The target is the ATP-dependent Clp protease ATP-binding subunit ClpA from Rhodococcus.

Target sequence: MRIARALRDMRTMKQLFAETEAEADRLGDQNPGAEHLLLAALSLPDGSAQRIFDREGVSRDALRDAIARVHEEALTAAGLSEPGRSGAQALERPRTGALRLTEPAQAAFRSATALAKSERRPISGADVVAGVAELEHGTAARTLELLGISRSRLIEAARAR

Starting binder sequence: SDYVEVDLLAGSTKPNEDGEEVVAEIAYQDEDGNIYMVDLTDATYYPGDEDTQYHFKDGLLYEVTVDEDGEAVVTIYSEEYAEEVLQ

Backbone model:
Amino acid sequence: MRIARALRDMRTMKQLFAETEAEADRLGDQNPGAEHLLLAALSLPDGSAQRIFDREGVSRDALRDAIARVHEEALTAAGLSEPGRSGAQALERPRTGALRLTEPAQAAFRSATALAKSERRPISGADVVAGVAELEHGTAARTLELLGISRSRLIEAARAR
Amino acid sequence: SDYVEVDLLAGSTKPNEDGEEVVAEIAYQDEDGNIYMVDLTDATYYPGDEDTQYHFKDGLLYEVTVDEDGEAVVTIYSEEYAEEVLQ
């Protein structure tokens, strides 16, 4: 039966989404965004995203800190930065049994999966980095700008053979 | 409402007692962008043609097949439609 050959490896997908949700929860966000997807890619065991960010001199902790700064700036601009909200536990939210990414995260993920599918291989951390780096605007783009990371350099590094 | 083709993202198989590779898990994305990860190991399995498997779970029938290009395709049928499909 050819079904087994046609299916891509679930293990990487499960790991990517579990870590994406964990990062969103850690940062207090309801819907995982492209920035959380990027953080999760750095933890994948294939090591490809980690190698890209090592070359940029940016640690996972530095990336997480930059995301928190961009998120805080967005809340301040929206008038939601109130005293007394810091340190609170994340609110319990109902789950529908489905993972709903933000629209930018969905776009980045589709780009990553399309590339891996075209090469008939499991998605890698580098595919996710390239997909996120294609986003010109939003929290992930602002985070990379804050860190001084060139999006085009990330895309080139992710596509290098 | 009777069926939907979905964007299959990933999947896995496990051998059953007879050594047949049976779909164990799938991940798919619907047209609204929601991602579902479904464990089919406890689904009711119905063999199809040599490139097709049917799995019934939680009121939905999952048809997993391989197209001419060797790509897996998933179609999801409602419970009401499942008996017609399985004939």

All structures and binding effects here are model predictions, not experimental measurements.

## Mutant 1

What does E71M, in the binder's strand 8, do to the starting design? It is predicted to be harmless, but is not kept. Methionine lies against the target's K117 as glutamate did, while binder D7 gains a salt bridge to that lysine. The charge at 71 seems dispensable.

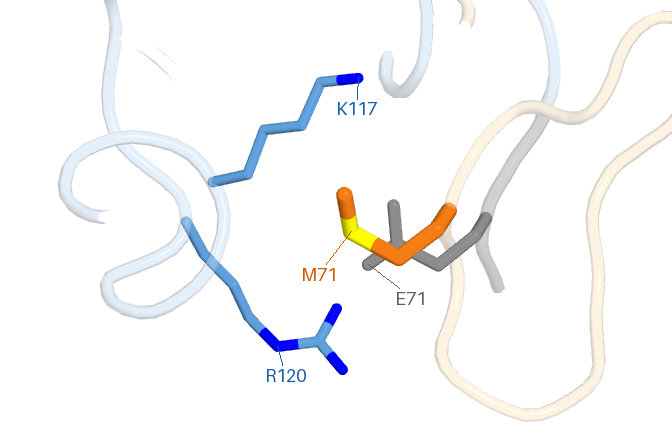
E71M near target K117 and R120, with the old side chain gray, the new one orange and target residues blue. Each close-up shows one of several predicted models, with close polar atoms joined by dashes; the discussion ignores those that don't recur across predictions.

## Mutant 2

How does A10D, in strand 2, fare? Predicted affinity is about the same, and the starting design stays. Alanine touches the target's M10 and M13. Aspartate gives up M10 but meets target R8 and hydrogen-bonds to its backbone, perhaps an even trade.

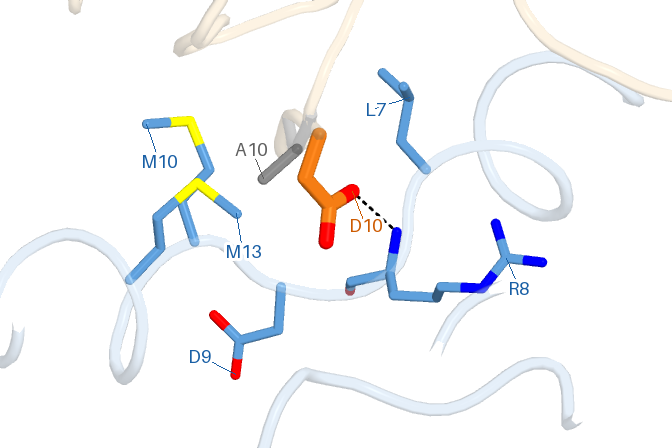
A10D with target R8, M10 and M13.

## Mutant 3

What follows from L8E/A10E/Y36R? The mutant comes out level in the prediction and is set aside. In strand 2, E8 forms a salt bridge with target R8, and E10 reaches the backbone of target I123. In strand 4, R36 touches target A98 as tyrosine did. The new bonds may only repay the cost of stripping water from charged groups.

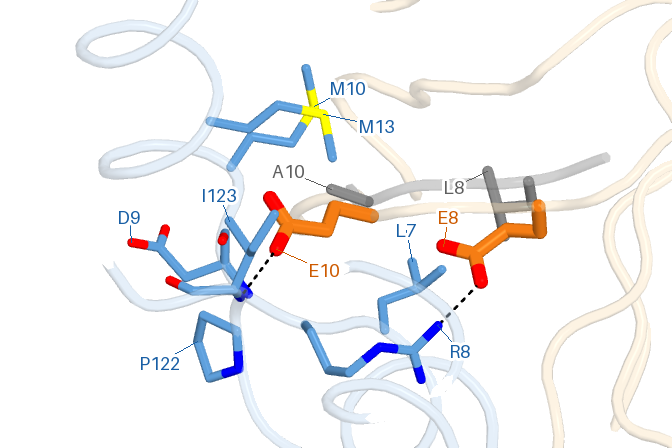
A10E and L8E with target R8, M10, M13 and I123.

## Mutant 4

How does A10L compare with the starting design? It comes out behind in the prediction and is dropped. Leucine keeps target M13 but trades M10 for K14, and binder M37 loses target F17. Its branched bulk may fit poorly, with no polar group to compensate as the acids could.

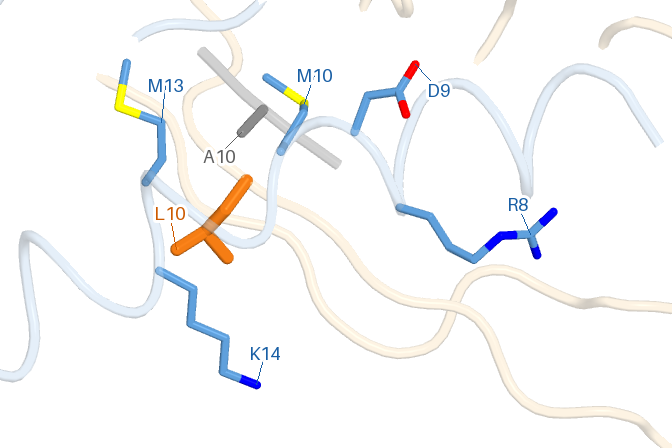
A10L with target M10, M13 and K14.

## Mutant 5

What is the effect of S12M/I35F/E50D? Together they are predicted to be harmless, and none is kept. Binder M12 still touches target M10, and loop position 50 has little contact either way. F35, in strand 4, retains the hydrophobic patch of target F17, L101 and F109 and the backbone bond to L99, suggesting room for a ring.

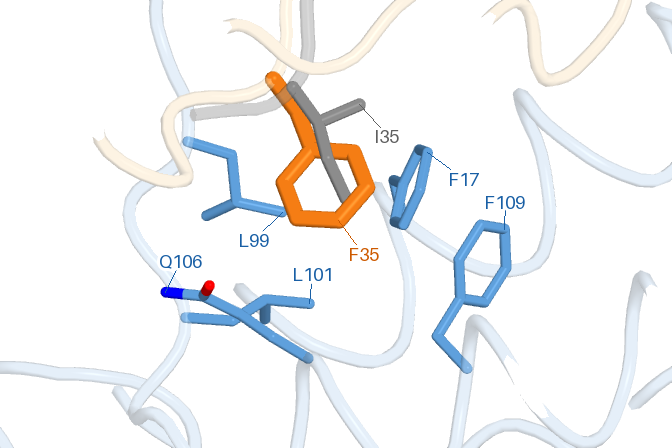
I35F with target F17, L99, L101 and F109.

## Mutant 6

What does N34K, in strand 4, do? It is predicted to be helpful and gives the best design so far. Asparagine grazes target A98, L99 and R100, whereas lysine only brushes Q106. Elsewhere, binder L9 gains target T113 while other contacts lapse. These contacts offer no clear explanation.

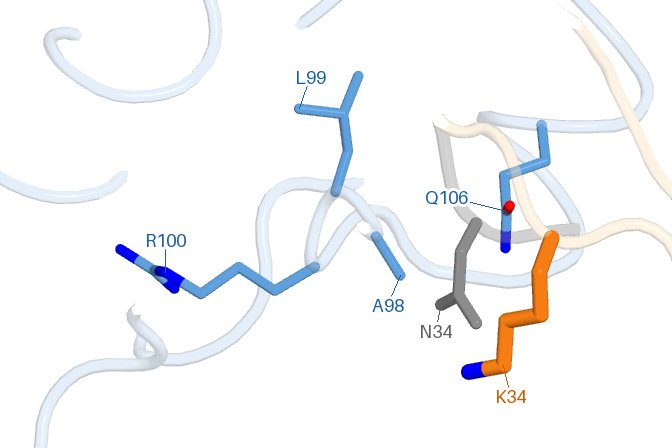
N34K with target A98, L99, R100 and Q106.

## Mutant 7

With K34 in place, how does I26S fare? Predicted affinity is much lower, so I26 stays. Both residues merely skim target M10, yet binder S12 and E21 lose their contacts with target M10 and A4. Isoleucine favors strands and may support the binder's own fold from strand 3.

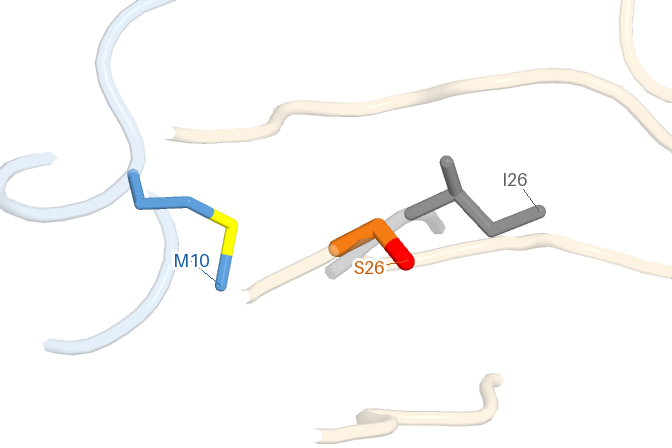
I26S with target M10.

## Mutant 8

What comes of A10L/Q29M/A72V? The mutant falls far behind in the prediction and is discarded. Binder M29 keeps target R110 and V72 adds target L7, but L10 moves from target D9, M10 and M13 to K14 and F17. The binder settles differently, and G11 loses its backbone bond to target R8. Leucine is suspect after mutant 4, though the other changes may contribute.

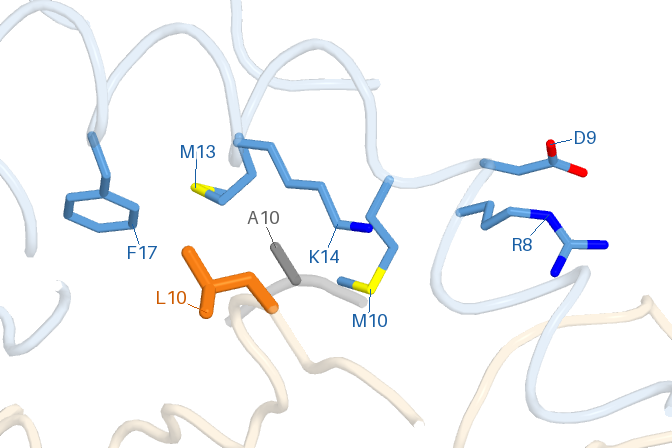
A10L with target M10, M13, K14 and F17.

## Mutant 9

How does L9M/E31A/E84K compare with the best design so far? It comes out ahead in the prediction, and all three changes carry forward. In strand 2, M9 keeps target M13 and F109 while releasing T113, and binder M37 regains target F17. Loop residue A31 only grazes target R110, and helix residue K84 makes no lasting contact. Flexible methionine may suit the hydrophobic patch, but this mutant alone cannot assign credit.

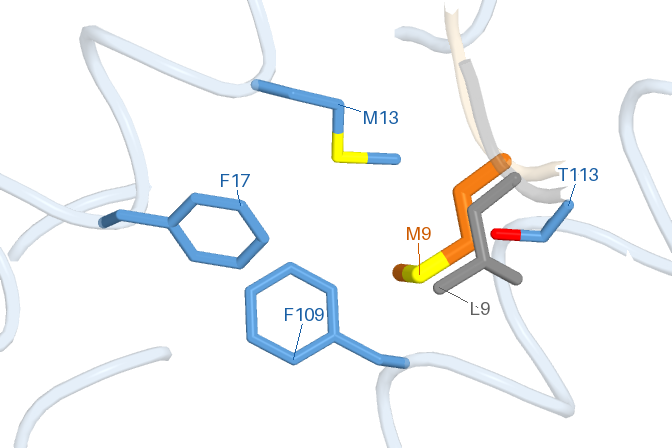
L9M with target M13, F17, F109 and T113.

## Mutant 10

What does A10S do to this design? It is predicted to be very harmful, so alanine stays. Serine keeps only target M13, losing D9 and M10, and binder G11 loses its backbone bond to target R8. A hydroxyl may sit poorly among the methionines without making the bonds that the acids made on the starting design.

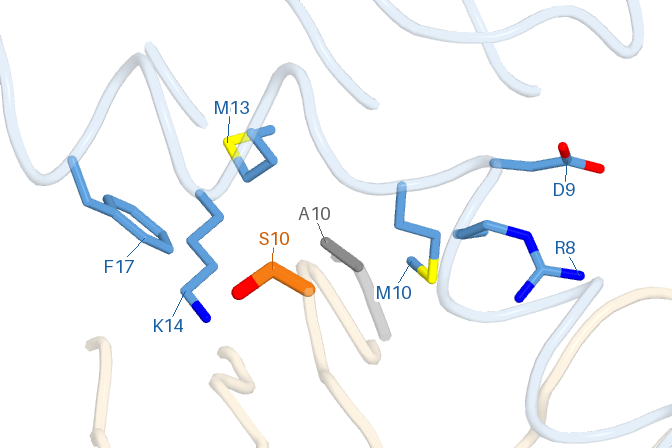
A10S with target R8, D9, M10 and M13.

## Mutant 11

What is the result of G11L/K34N/D51N? Predicted affinity drops sharply, and none is kept. Binder L11 lacks glycine's backbone bond to target R8, possibly because a side chain crowds that close approach. Loop residue N51 loses the salt bridge to target R2, and N34 undoes mutant 6. Any of these could account for the drop.

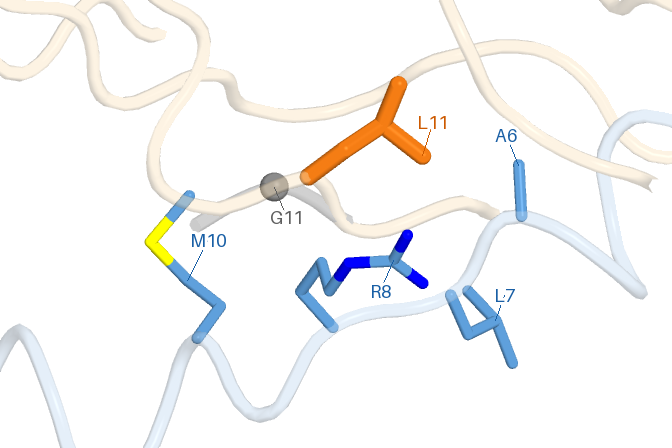
G11L with target A6, L7, R8 and M10.

## Mutant 12

How does E20A/K34W/D51E fare? It lands far behind in the prediction and is dropped. Binder W34 spreads over target R93, A98, L99 and R100, and E51 preserves the salt bridge to target R2. However, A20 in strand 3 loses target M1, and binder Q29 loses target R110. Tryptophan's wider contact does not rescue the combination, and no single cause can be isolated.

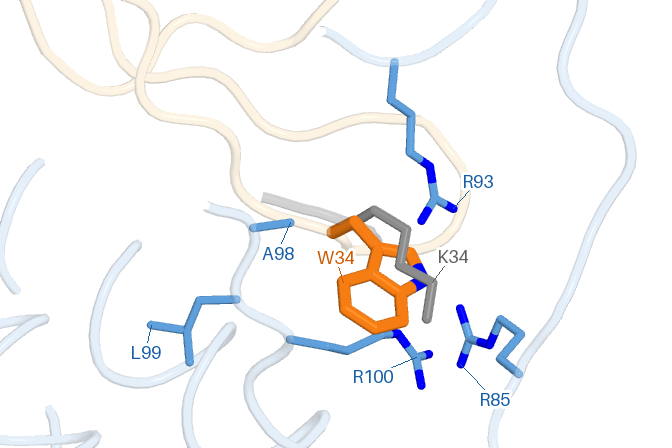
K34W with target R93, A98, L99 and R100, the old binder laid onto the new pose.

## Mutant 13

What does M9L do on its own? Predicted affinity is far lower, so M9 stays. Leucine keeps target F109 but exchanges M13 for T113. Since A31 and K84 remain, this isolates a preference for methionine in this design. Its unbranched shape may fit better, though reach alone is no explanation, because leucine touched M13 in earlier designs.

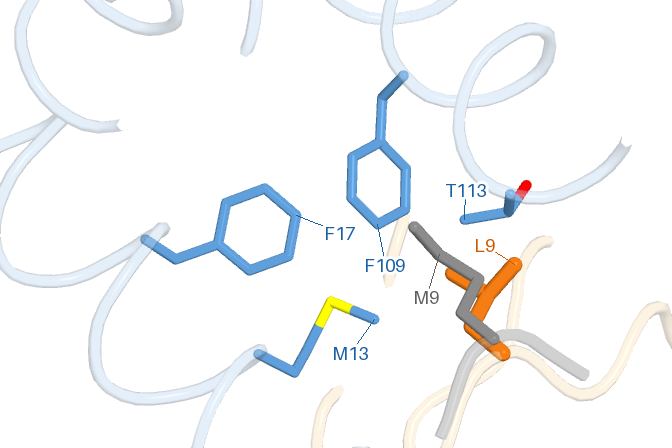
M9L with target M13, F17, F109 and T113.

## Mutant 14

What follows from L8F/E21Y/I35M? The set is predicted to be harmful and is not kept. Binder F8 touches target L7 but loses the backbone hydrogen bond to target K117. Y21 retains target M1 and A4, while M35 keeps its hydrophobic partners and adds a backbone bond to target Q106. The lost K117 bond may matter, but the contacts do not settle it.

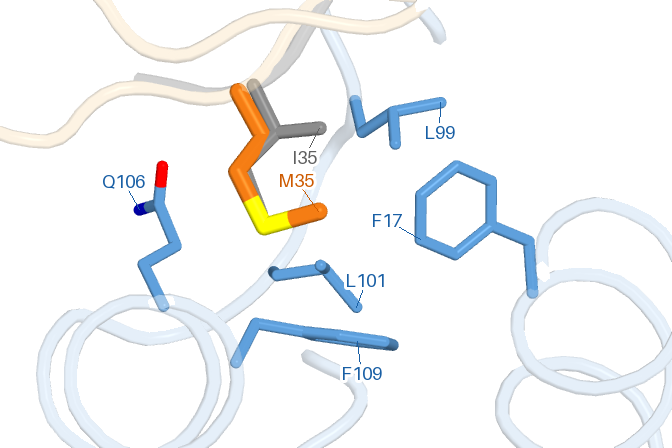
I35M with target F17, L99, L101, Q106 and F109.

## Mutant 15

What does E25K, in strand 3, do? It is predicted to be strongly harmful, so E25 stays. Glutamate rests against target M10 and forms a salt bridge with target K14. Lysine does neither, and the binder repositions. Repulsion between the lysines is a likely cause.

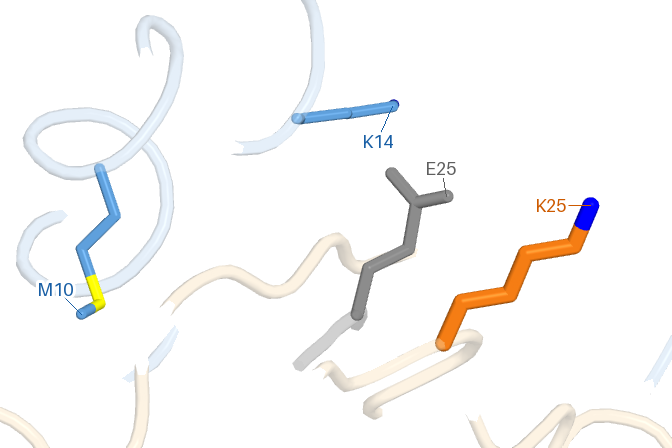
E25K with target M10 and K14.

## Mutant 16

How does S12R, in strand 2, fare? It comes out far behind in the prediction and is discarded. Arginine touches target M10 as serine did, but brings positive charge close to target K14. Uncharged methionine was tolerated here in mutant 5, which implicates charge more than size.

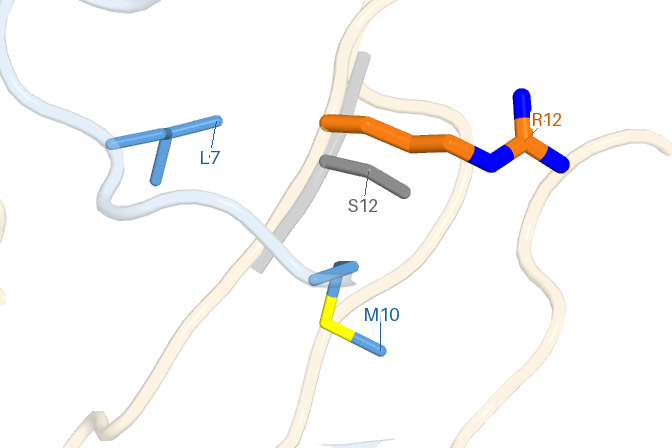
S12R with target L7 and M10.

## What the predictions favor

The best design overall is mutant 9, which carries L9M/E31A/N34K/E84K. Its interface is confidently modelled, and its predicted affinity is much higher than the starting design's.

Final binder sequence: SDYVEVDLMAGSTKPNEDGEEVVAEIAYQDADGKIYMVDLTDATYYPGDEDTQYHFKDGLLYEVTVDEDGEAVVTIYSEEYAEKVLQ

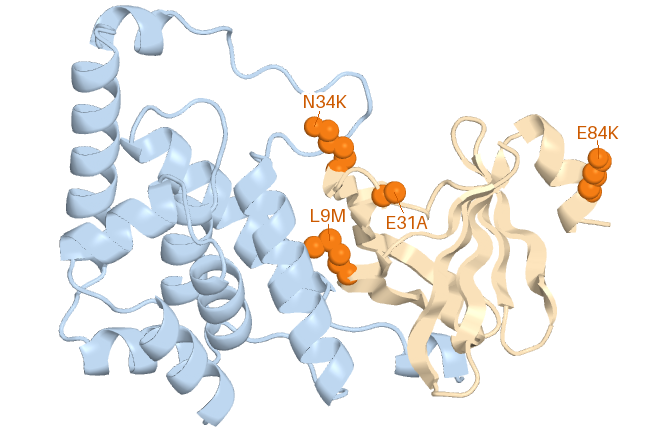
The final complex, with the target pale blue, the binder pale orange and side chains that differ from the start as orange spheres.

The predictions favor hydrophobic side chains against the target's M10, M13, F17 and F109: methionine at binder position 9, alanine at 10, and I35 and M37 from strand 4. Backbone bonds from binder G11 to target R8 and from binder I35 to target L99 flank this patch. Acidic residues face the target's basic ones, notably binder E25 at K14 and binder D51 at R2, though only E25 was tested alone. Lysine is favored over asparagine at binder position 34 for unclear reasons, and I26 matters despite little direct contact.

The predictions argue against positive charge at binder positions 12 and 25, leucine at 9, leucine or serine at 10, and serine at 26. A bulky residue at 11 is also suspect, although it was tried only in combination.